Nanobody substitutions at the surface of a putative HNH endonuclease

The nanobody covered a surface of a putative HNH endonuclease formed from helices, strands and their connecting loops, where hydrophobic side chains lay among charged groups and exposed backbone. Nothing was measured experimentally; all structures and binding effects were computational predictions.

Target sequence: MPKQLLPHLEEIQRRYTYDPETGALCWRINQRRAKAGSPAGSVYSNGYLMVYVAGQPTLAHRVAWVLVTGEEPPDVIDHADRNPLNNAWTNLRASSMRLNQGNRTPTRGRKLPMGVREQGNKYAARMTQRGASIHLGTFGTIPEAEAAYRKAKAEYFC

Starting nanobody sequence: EVQLVESGGGVVQPGGSLRLSCAASGFTSSFAIMYWYRQAAGIERELIASIDSGGDTKYVDSVKGRFTISRDNSENTMYLQMNSLRAEDTGLYYCARPKPRIGPSPGDFFYWGQGTLVTVSS

Predicted structure:
């Protein structure tokens, strides 16, 4: 992705809109295979929503930051609820985080780990973002499903 | 040091019009997205309109066609033209601008003005 986004502000504004209440990033104008007003971007294997800026895949939450503030995003933007697809403004923060503040303990008292559900004789790992369920995989054991959930939840920007 | 100041509120009859202003000062960028919120007594603040630096506007259904948001980036000022006012439009009107959060602690997500009161009385 581009190292700085403000040099591309005109392109970003021309192509995208952002709703801070919902976190939705949408096309401002008609595109080759998308109508104006429809959702922009694709979810990559790392669990993040990506859009194009200057012909390069770029983190949607960094584009959202530029559209909202008119300023360069910080080096690291954190998702407070640890859902990388929840780009609502109230969920985005500049990280001064050291280890462990981005990690939260699972809710106690559950029979299965957070994000893990039985599915037949296997275990599905799933995350929820703004009412949408994201399938992370189906695994033969609870520890495998939990590891997938924890990986997706505890992601760091690189 | 940063400040948002609303003005233009007042008392009007149903069907009347008001023009609200929001003056922003002390900010380093005039290109941030800006909002109008309103709060009726006993209800949470609700977003009613937004405008980005490129002039793209959004409205809630209850004000579409009656309210027009606009901005002057060179003056760092936002406006809300309110026409065909109704009793249910009565409330405090706030302008807002996103506030970058730093660190893990909960904090304000927006800069807010003090509000300007709009009363639509029969």
């Amino acid at each position: 992705m581009p190292k700085q986004l403000l040099p591309h502000l005109e392109e970003i504004q021309r192509r995208y809109t952002y709703d801070p209440e919902t976190g939705a990033l949408c096309w401002r104008i008609n595109q080759r295979r998308a109508k104006a007003g429809s959702p922009a971007g694709s979810v990559y294997s790392n669990g993040y929503l990506m859009v194009y800026v200057a012909g390069q895949p770029t983190l949607a939450h960094r584009v959202a930051w530029v559209l909202v503030t008119g300023e360069e995003p910080p080096d690291v933007i954190d998702h407070a609820d640890r859902n990388p697809l929840n780009n609502a403004w109230t969920n985005l923060r500049a990280s001064s985080m050291r280890l462990n503040q981005g990690n939260r303990t699972p809710t106690r008292g559950r029979k299965l780990p957070m994000g893990v559900r039985e599915q037949g004789n296997k275990y599905a790992a799933r995350m929820t973002q703004r009412g949408a369920s994201i399938h992370l995989g189906t695994f033969g054991t609870i520890p495998e499903a939990e590891a997938a959930y924890r990986k997706a939840k505890a992601e760091y920007f690189c | 040091e940063v400040q948002l100041v609303e003005s233009g509120g007042g008392v009007v009859q149903p069907g009347g019009s008001l023009r609200l202003s929001c003056a922003a000062s002390g900010f380093t960028s005039s290109f941030a997205i800006m909002y109008w919120y309103r709060q009726a007594a006993g209800i949470e603040r609700e977003l009613i309109a937004s405008i980005d630096s490129g002039g793209d506007t959004k409205y809630v259904d209850s004000v579409k066609g009656r309210f027009t948001i606009s901005r002057d980036n060179s003056e760092n000022t936002m406006y809300l033209q309110m026409n065909s006012l109704r009793a249910e439009d009565t409330g405090l009107y706030y302008c807002a601008r996103p506030k970058p959060r730093i660190g893990p602690s909960p904090g304000d997500f927006f800069y807010w003005g003090q509000g300007t009161l709009v009363t639509v009385s029969s």

Numbering ran sequentially along each chain, without an antibody scheme. Of the binder's three recognition loops, CDR1 lay against target Pro20, Val68 and Thr69, CDR2 met target Gln13 and Arg28, and CDR3 stretched across target Trp65, Trp89 and Ala94.

In the first trial, Ala32→Gly and Ile33→Ala in CDR1 were predicted to leave recognition of the target about the same. Gly32 only grazed target Thr69, on which alanine had rested. Ala33 lost target Pro20 but kept its packing and backbone hydrogen bond with target Val68, which may explain the tolerance. The starting design remained the running best.

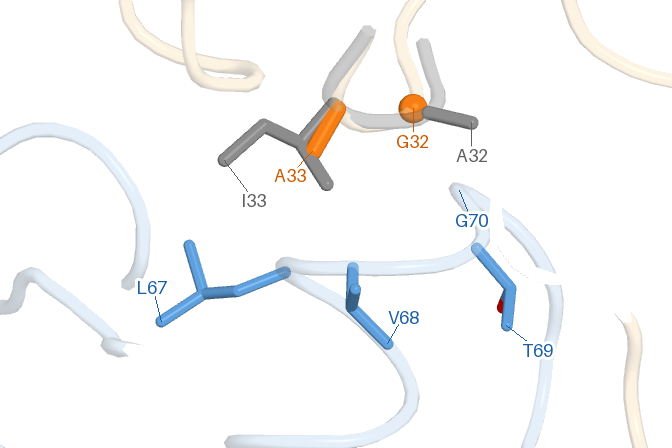
Ala32→Gly and Ile33→Ala beside target Leu67 to Gly70, with old side chains gray, new ones orange and target residues blue. Here and below, any dashes link polar atoms that lie close in one sampled model; some don't hold up in repeat predictions, and the text doesn't count them.

The Ala32→Pro and Ile102→Leu mutant was expected to bind much as the running best did. Pro32 gave up the packing on target Thr69, and Leu102 in CDR3 only skimmed target Ala94. A new hydrogen bond from binder Ser29 to the backbone of target Thr69 may have compensated. Neither substitution was kept.

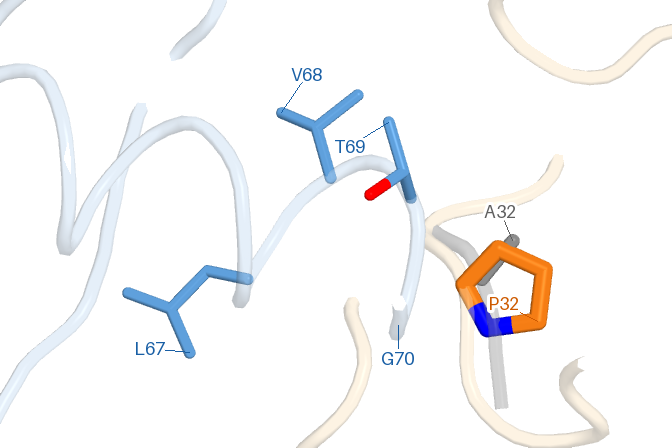
Ala32→Pro beside target Leu67, Val68, Thr69 and Gly70.

Phe109→Tyr in CDR3 made for an essentially unchanged binder in the prediction and was dropped. Both residues lay against target Thr90 and hydrogen-bonded through their backbone to target Trp89, so the added hydroxyl apparently contributed little.

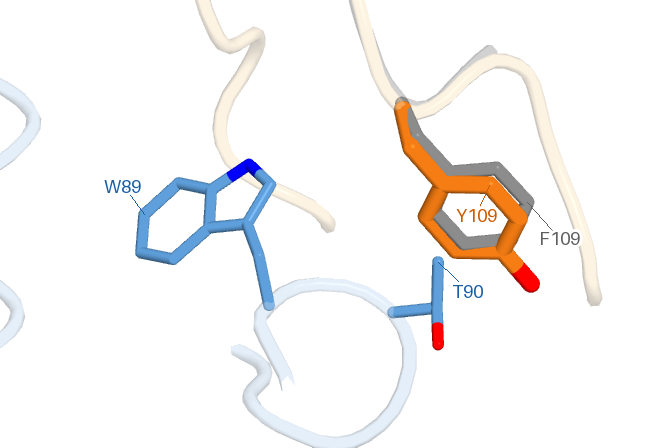
Phe109→Tyr with target Trp89 and Thr90.

For Ile33→Met with Ile102→Tyr, the computed change in binding was an increase, and both were carried forward. Met33 kept isoleucine's contacts with target Pro20 and Val68, including the backbone hydrogen bond, while Tyr102 took over the packing on target Ala94. These unchanged contacts did not explain the gain or show which substitution supplied it.

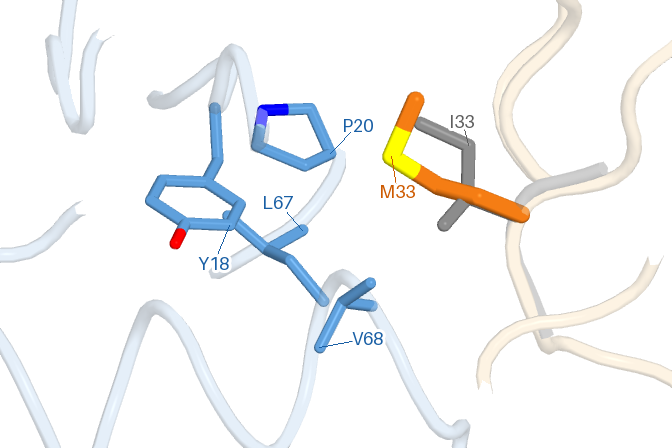
Ile33→Met among target Tyr18, Pro20, Leu67 and Val68.

The binder with Gly54→Val in CDR2 was predicted to bind far more avidly and became the running best. Glycine had scarcely reached target Gln13 and Arg28, whereas valine packed against both. Long polar side chains have hydrocarbon stems, and a small hydrophobic group probably filled the space beside them.

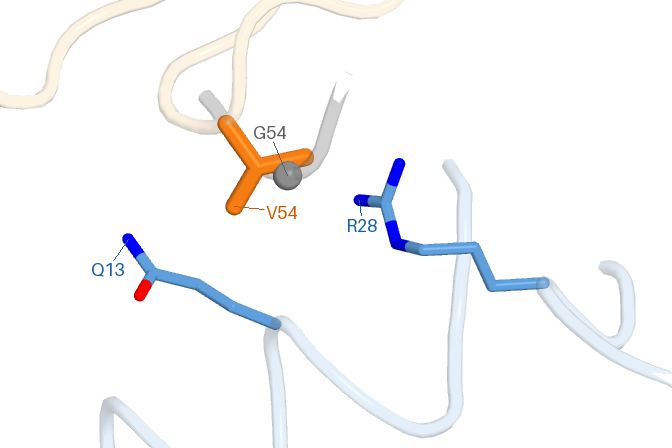
Gly54→Val with target Gln13 and Arg28.

Adding Lys58→Asp in CDR2 and Pro104→Arg in CDR3 made little difference to modelled binding, and neither was retained. Binder position 58 lost its salt bridge to target Asp19, and binder Val54 came off target Arg28. Arg104 sat near the like charge of target Arg82, whereas proline had brushed target Arg93. The contacts did not explain why this cost so little.

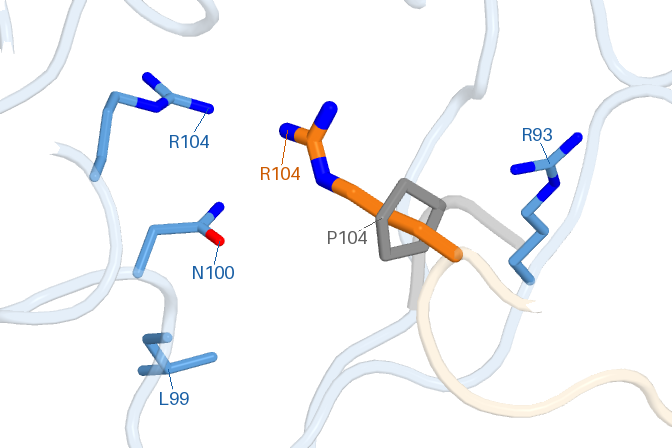
Binder Pro104→Arg with the target's Arg93, Leu99, Asn100 and Arg104.

With Ser29→Ile in CDR1, recognition was predicted to deteriorate sharply, so serine stayed. It had nestled against target Gly70 and hydrogen-bonded to its backbone; isoleucine, bulkier and lacking a hydroxyl, found no lasting contact. Binder Thr28, Phe31 and Lys58 also lost their links to target Glu71, Leu9 and Asp19, respectively. New hydrogen bonds from the binder's backbone to target Gly70 and Trp89 evidently did not offset the disturbance.

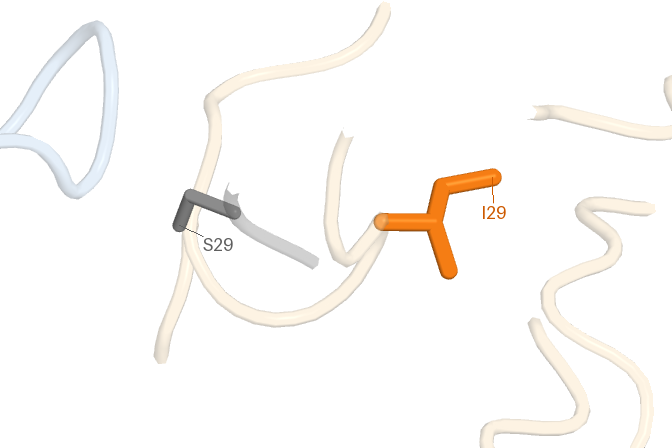
Ser29→Ile, with no target residue near enough to be drawn.

The Met33→Val mutant was expected to bind less avidly than the running best and was set aside. Valine held on to target Val68 but lost target Pro20, and the binder shifted. A short, branched side chain may have fitted less well, although losing that contact had been tolerated in the first trial.

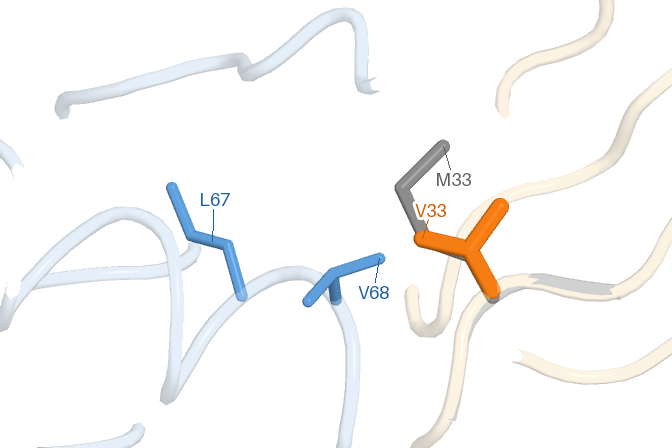
Met33→Val beside target Leu67 and Val68.

Ser53→Asp in CDR2 with Phe109→Leu made for a much worse predicted binder, and both were discarded. Asp53 kept the hydrogen bond to target Gln13, packed against it and added a salt bridge to target Arg28. Leu109 stayed on target Thr90 but lost the bond to target Trp89, while binder Ser29 lost its bond to target Gly70. Crowding another negative charge beside binder Asp52 and Asp56 may have hurt, but neither substitution was tried alone.

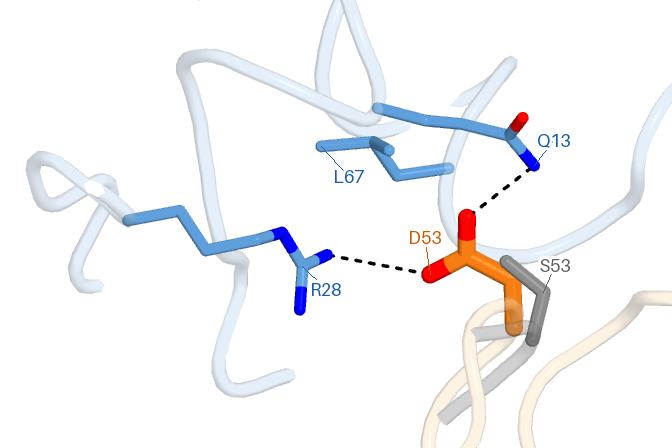
Ser53→Asp with target Gln13, Arg28 and Leu67.

The computed change for Phe31→Tyr in CDR1 was negligible, and the running best stood. Either ring rested on target Leu9, and the hydroxyl found no evident partner.

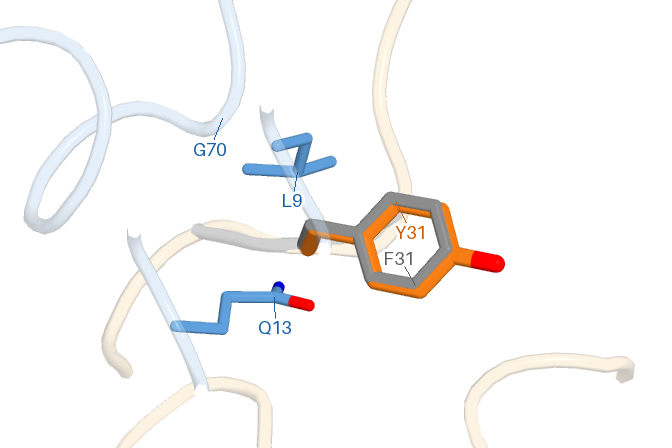
Phe31→Tyr with target Leu9, Gln13 and Gly70.

The binder with Gly103→Ser and Pro104→Arg in CDR3 was expected to bind about as avidly as the running best and did not replace it. Ser103 lost glycine's backbone hydrogen bond to target Ala94, and binder position 104 still only brushed target Arg93. New packing of binder Phe109 on target Trp89 may have balanced the loss.

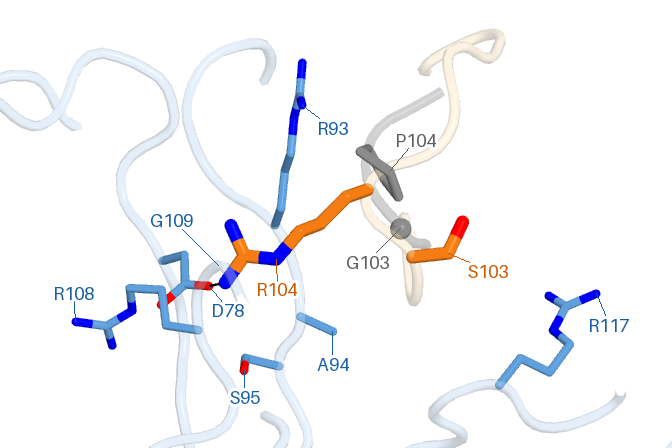
Gly103→Ser and Pro104→Arg near target Arg93, Ala94 and Ser95.

Introducing Arg97→Gly in CDR3 made predicted binding weaker, so arginine stayed. Only a glancing contact with target Thr69 disappeared, and the binder even gained packing on target Pro20 and Trp89, so the contacts did not account for the result. Glycine may have loosened the base of the loop.

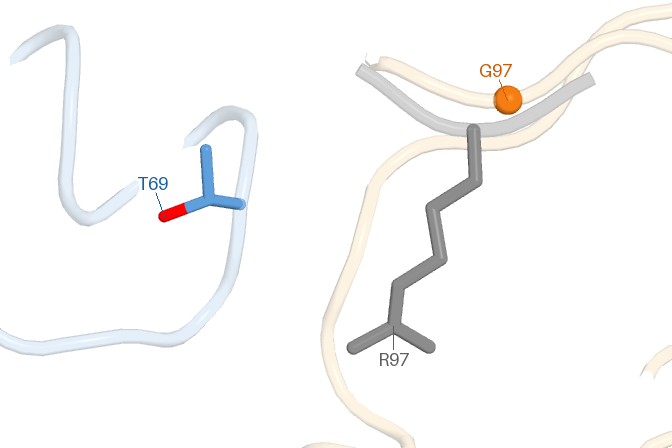
Arg97→Gly beside target Thr69.

With Phe31→Arg and Pro98→Tyr, recognition was predicted to improve, and the pair joined the running best. Arg31 still lay on target Leu9 and added packing and a backbone hydrogen bond at target Gly70. In CDR3, Tyr98 kept proline's contacts with target Val68 and Trp89 and also reached target Pro20. The binder shifted: its Met33 gained target Tyr18 and Leu67, its Arg97 formed a salt bridge with target Glu71, and its Thr28 and Ser29 let go of target Glu71 and Gly70. Fuller coverage of the hydrophobic patch plausibly helped, though the credit could not be divided.

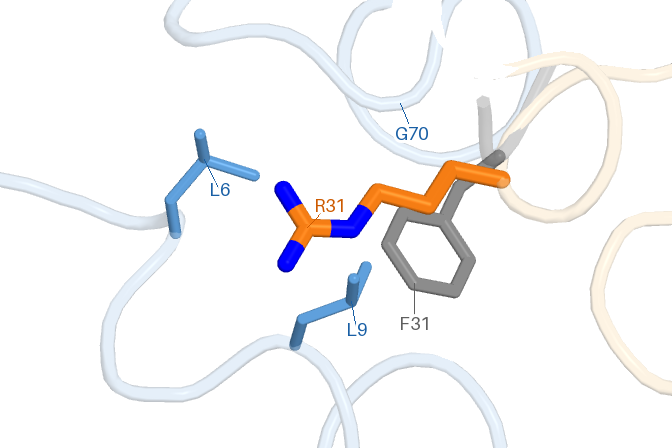
Phe31→Arg with target Leu6, Leu9 and Gly70.

The Tyr102→Trp and Gly107→Asp mutant was modelled as binding much like the running best and was not kept. The larger ring spread beyond target Ala94 to target Pro74 and Ser95, while CDR3 position 107 made no stable contact before or after. The extra packing brought the pair no evident benefit.

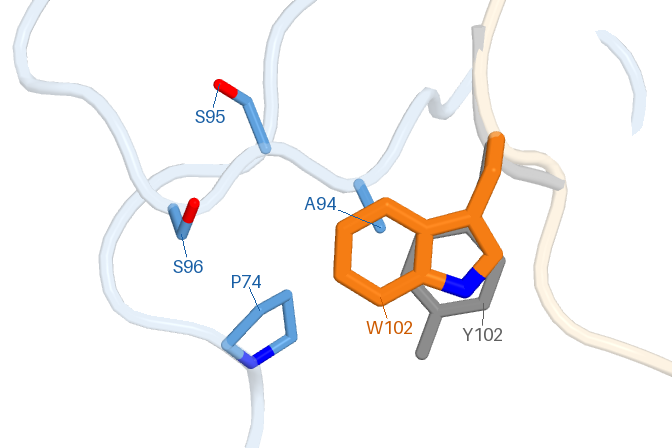
Tyr102→Trp with target Pro74, Ala94, Ser95 and Ser96.

Met33→Leu with Pro104→Leu made for a comparable predicted binder, leaving the running best in place. Leu33 retained target Pro20 and the backbone bond to target Val68 but shed methionine's other packing, suggesting that some of it was dispensable. Leu104, like proline, hardly met target Arg93.

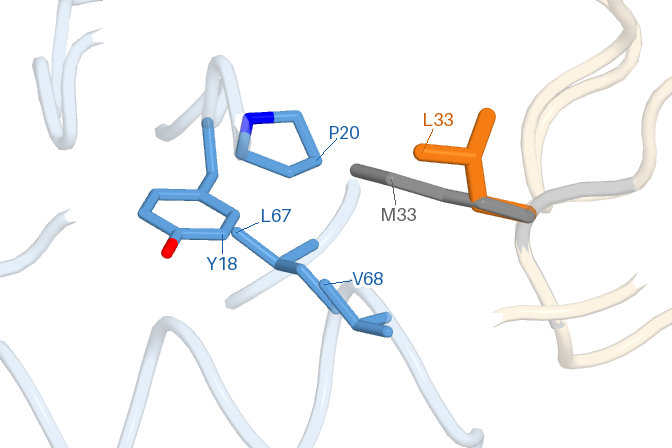
Met33→Leu among target Tyr18, Pro20, Leu67 and Val68.

For Phe109→Arg, computed binding showed no clear change, and phenylalanine stayed. Arginine preserved the packing on target Thr90 and formed a salt bridge with target Glu21, which also gained a hydrogen bond from binder Tyr98. The cost of stripping water from these groups may have cancelled their attraction.

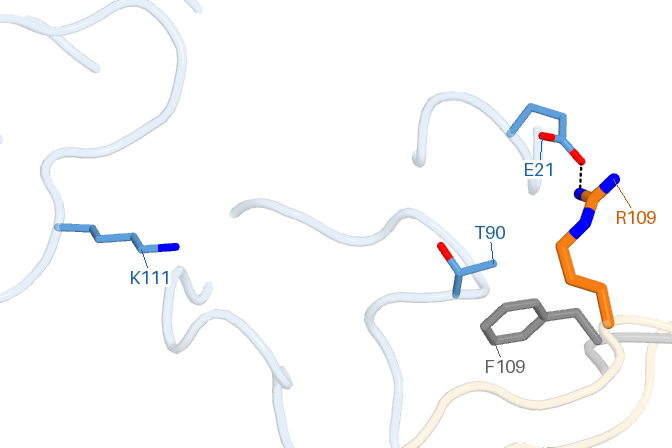
Phe109→Arg with target Glu21, Thr90 and Lys111.

The binder with Tyr102→Leu and Phe109→Glu was predicted to bind about as avidly as the running best and was not adopted. Leu102 made only light contact with target Ala94, Glu109 still leaned on target Thr90, and the backbone of binder Ser53 gained a hydrogen bond to target Gln13. Binder position 109 thus seemed to accept either charge.

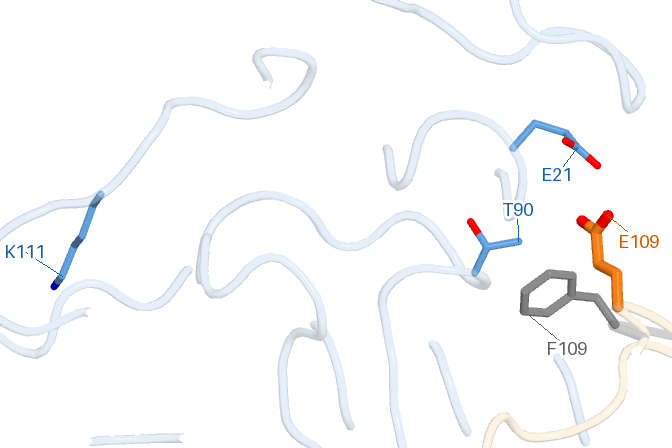
Phe109→Glu with target Glu21, Thr90 and Lys111.

Adding Ala32→Gly and Tyr98→Leu weakened modelled binding, and neither was kept. Leu98 touched the same target residues as tyrosine, but Gly32 eased off target Thr69. The binder shifted, its Ser29 replacing its Arg31 on target Gly70 and its Met33 leaving target Tyr18. Since Gly32 had been tolerated earlier, losing the ring was the likelier cause, although that comparison involved a different background.

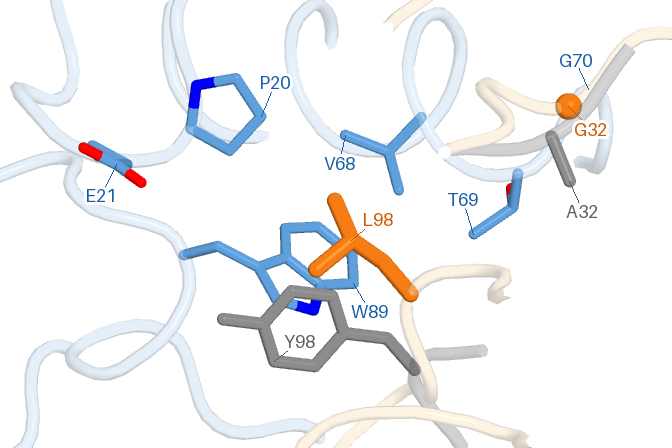
Ala32→Gly and Tyr98→Leu near target Pro20, Val68, Thr69 and Trp89.

The overall best design carried Phe31→Arg, Ile33→Met, Gly54→Val, Pro98→Tyr and Ile102→Tyr. It was predicted to bind far better than the start, with a confidently modelled interface.

Final nanobody sequence: EVQLVESGGGVVQPGGSLRLSCAASGFTSSRAMMYWYRQAAGIERELIASIDSVGDTKYVDSVKGRFTISRDNSENTMYLQMNSLRAEDTGLYYCARYKPRYGPSPGDFFYWGQGTLVTVSS

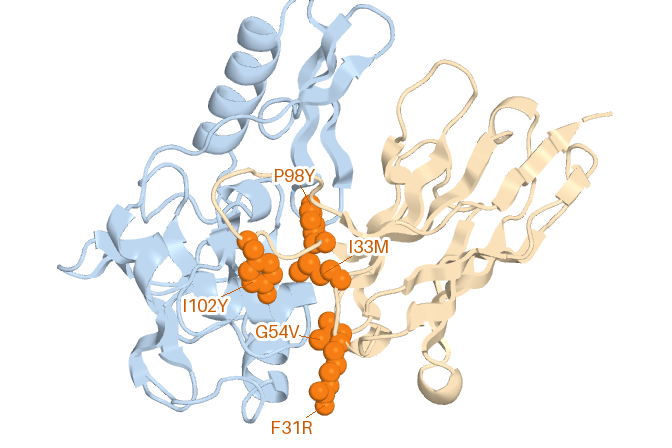
The whole final complex, with the target pale blue, the binder pale orange and side chains that differ from the start as orange spheres.

The predictions most clearly favored a small hydrophobic side chain, valine, at binder position 54 against target Gln13 and Arg28. Around it, binder Ser53 supplied a hydrogen bond and binder Asp52 and Asp56 supplied salt bridges. Over target Pro20, Val68 and Trp89, they favored methionine, or possibly leucine, at binder position 33 and tyrosine at 98, the latter together with binder Arg31. Backbone hydrogen bonds to target Val68, Gly70 and Ala94 ran through the final interface, and binder Arg97 paired with target Glu71.

Binder positions 102, 104 and 109 accepted varied side chains, and extra contacts there did not reliably improve predicted binding. The binder substitutions to avoid, in the backgrounds tried, were Ser29→Ile, Met33→Val and Arg97→Gly, along with the pairs Ser53→Asp with Phe109→Leu and Ala32→Gly with Tyr98→Leu.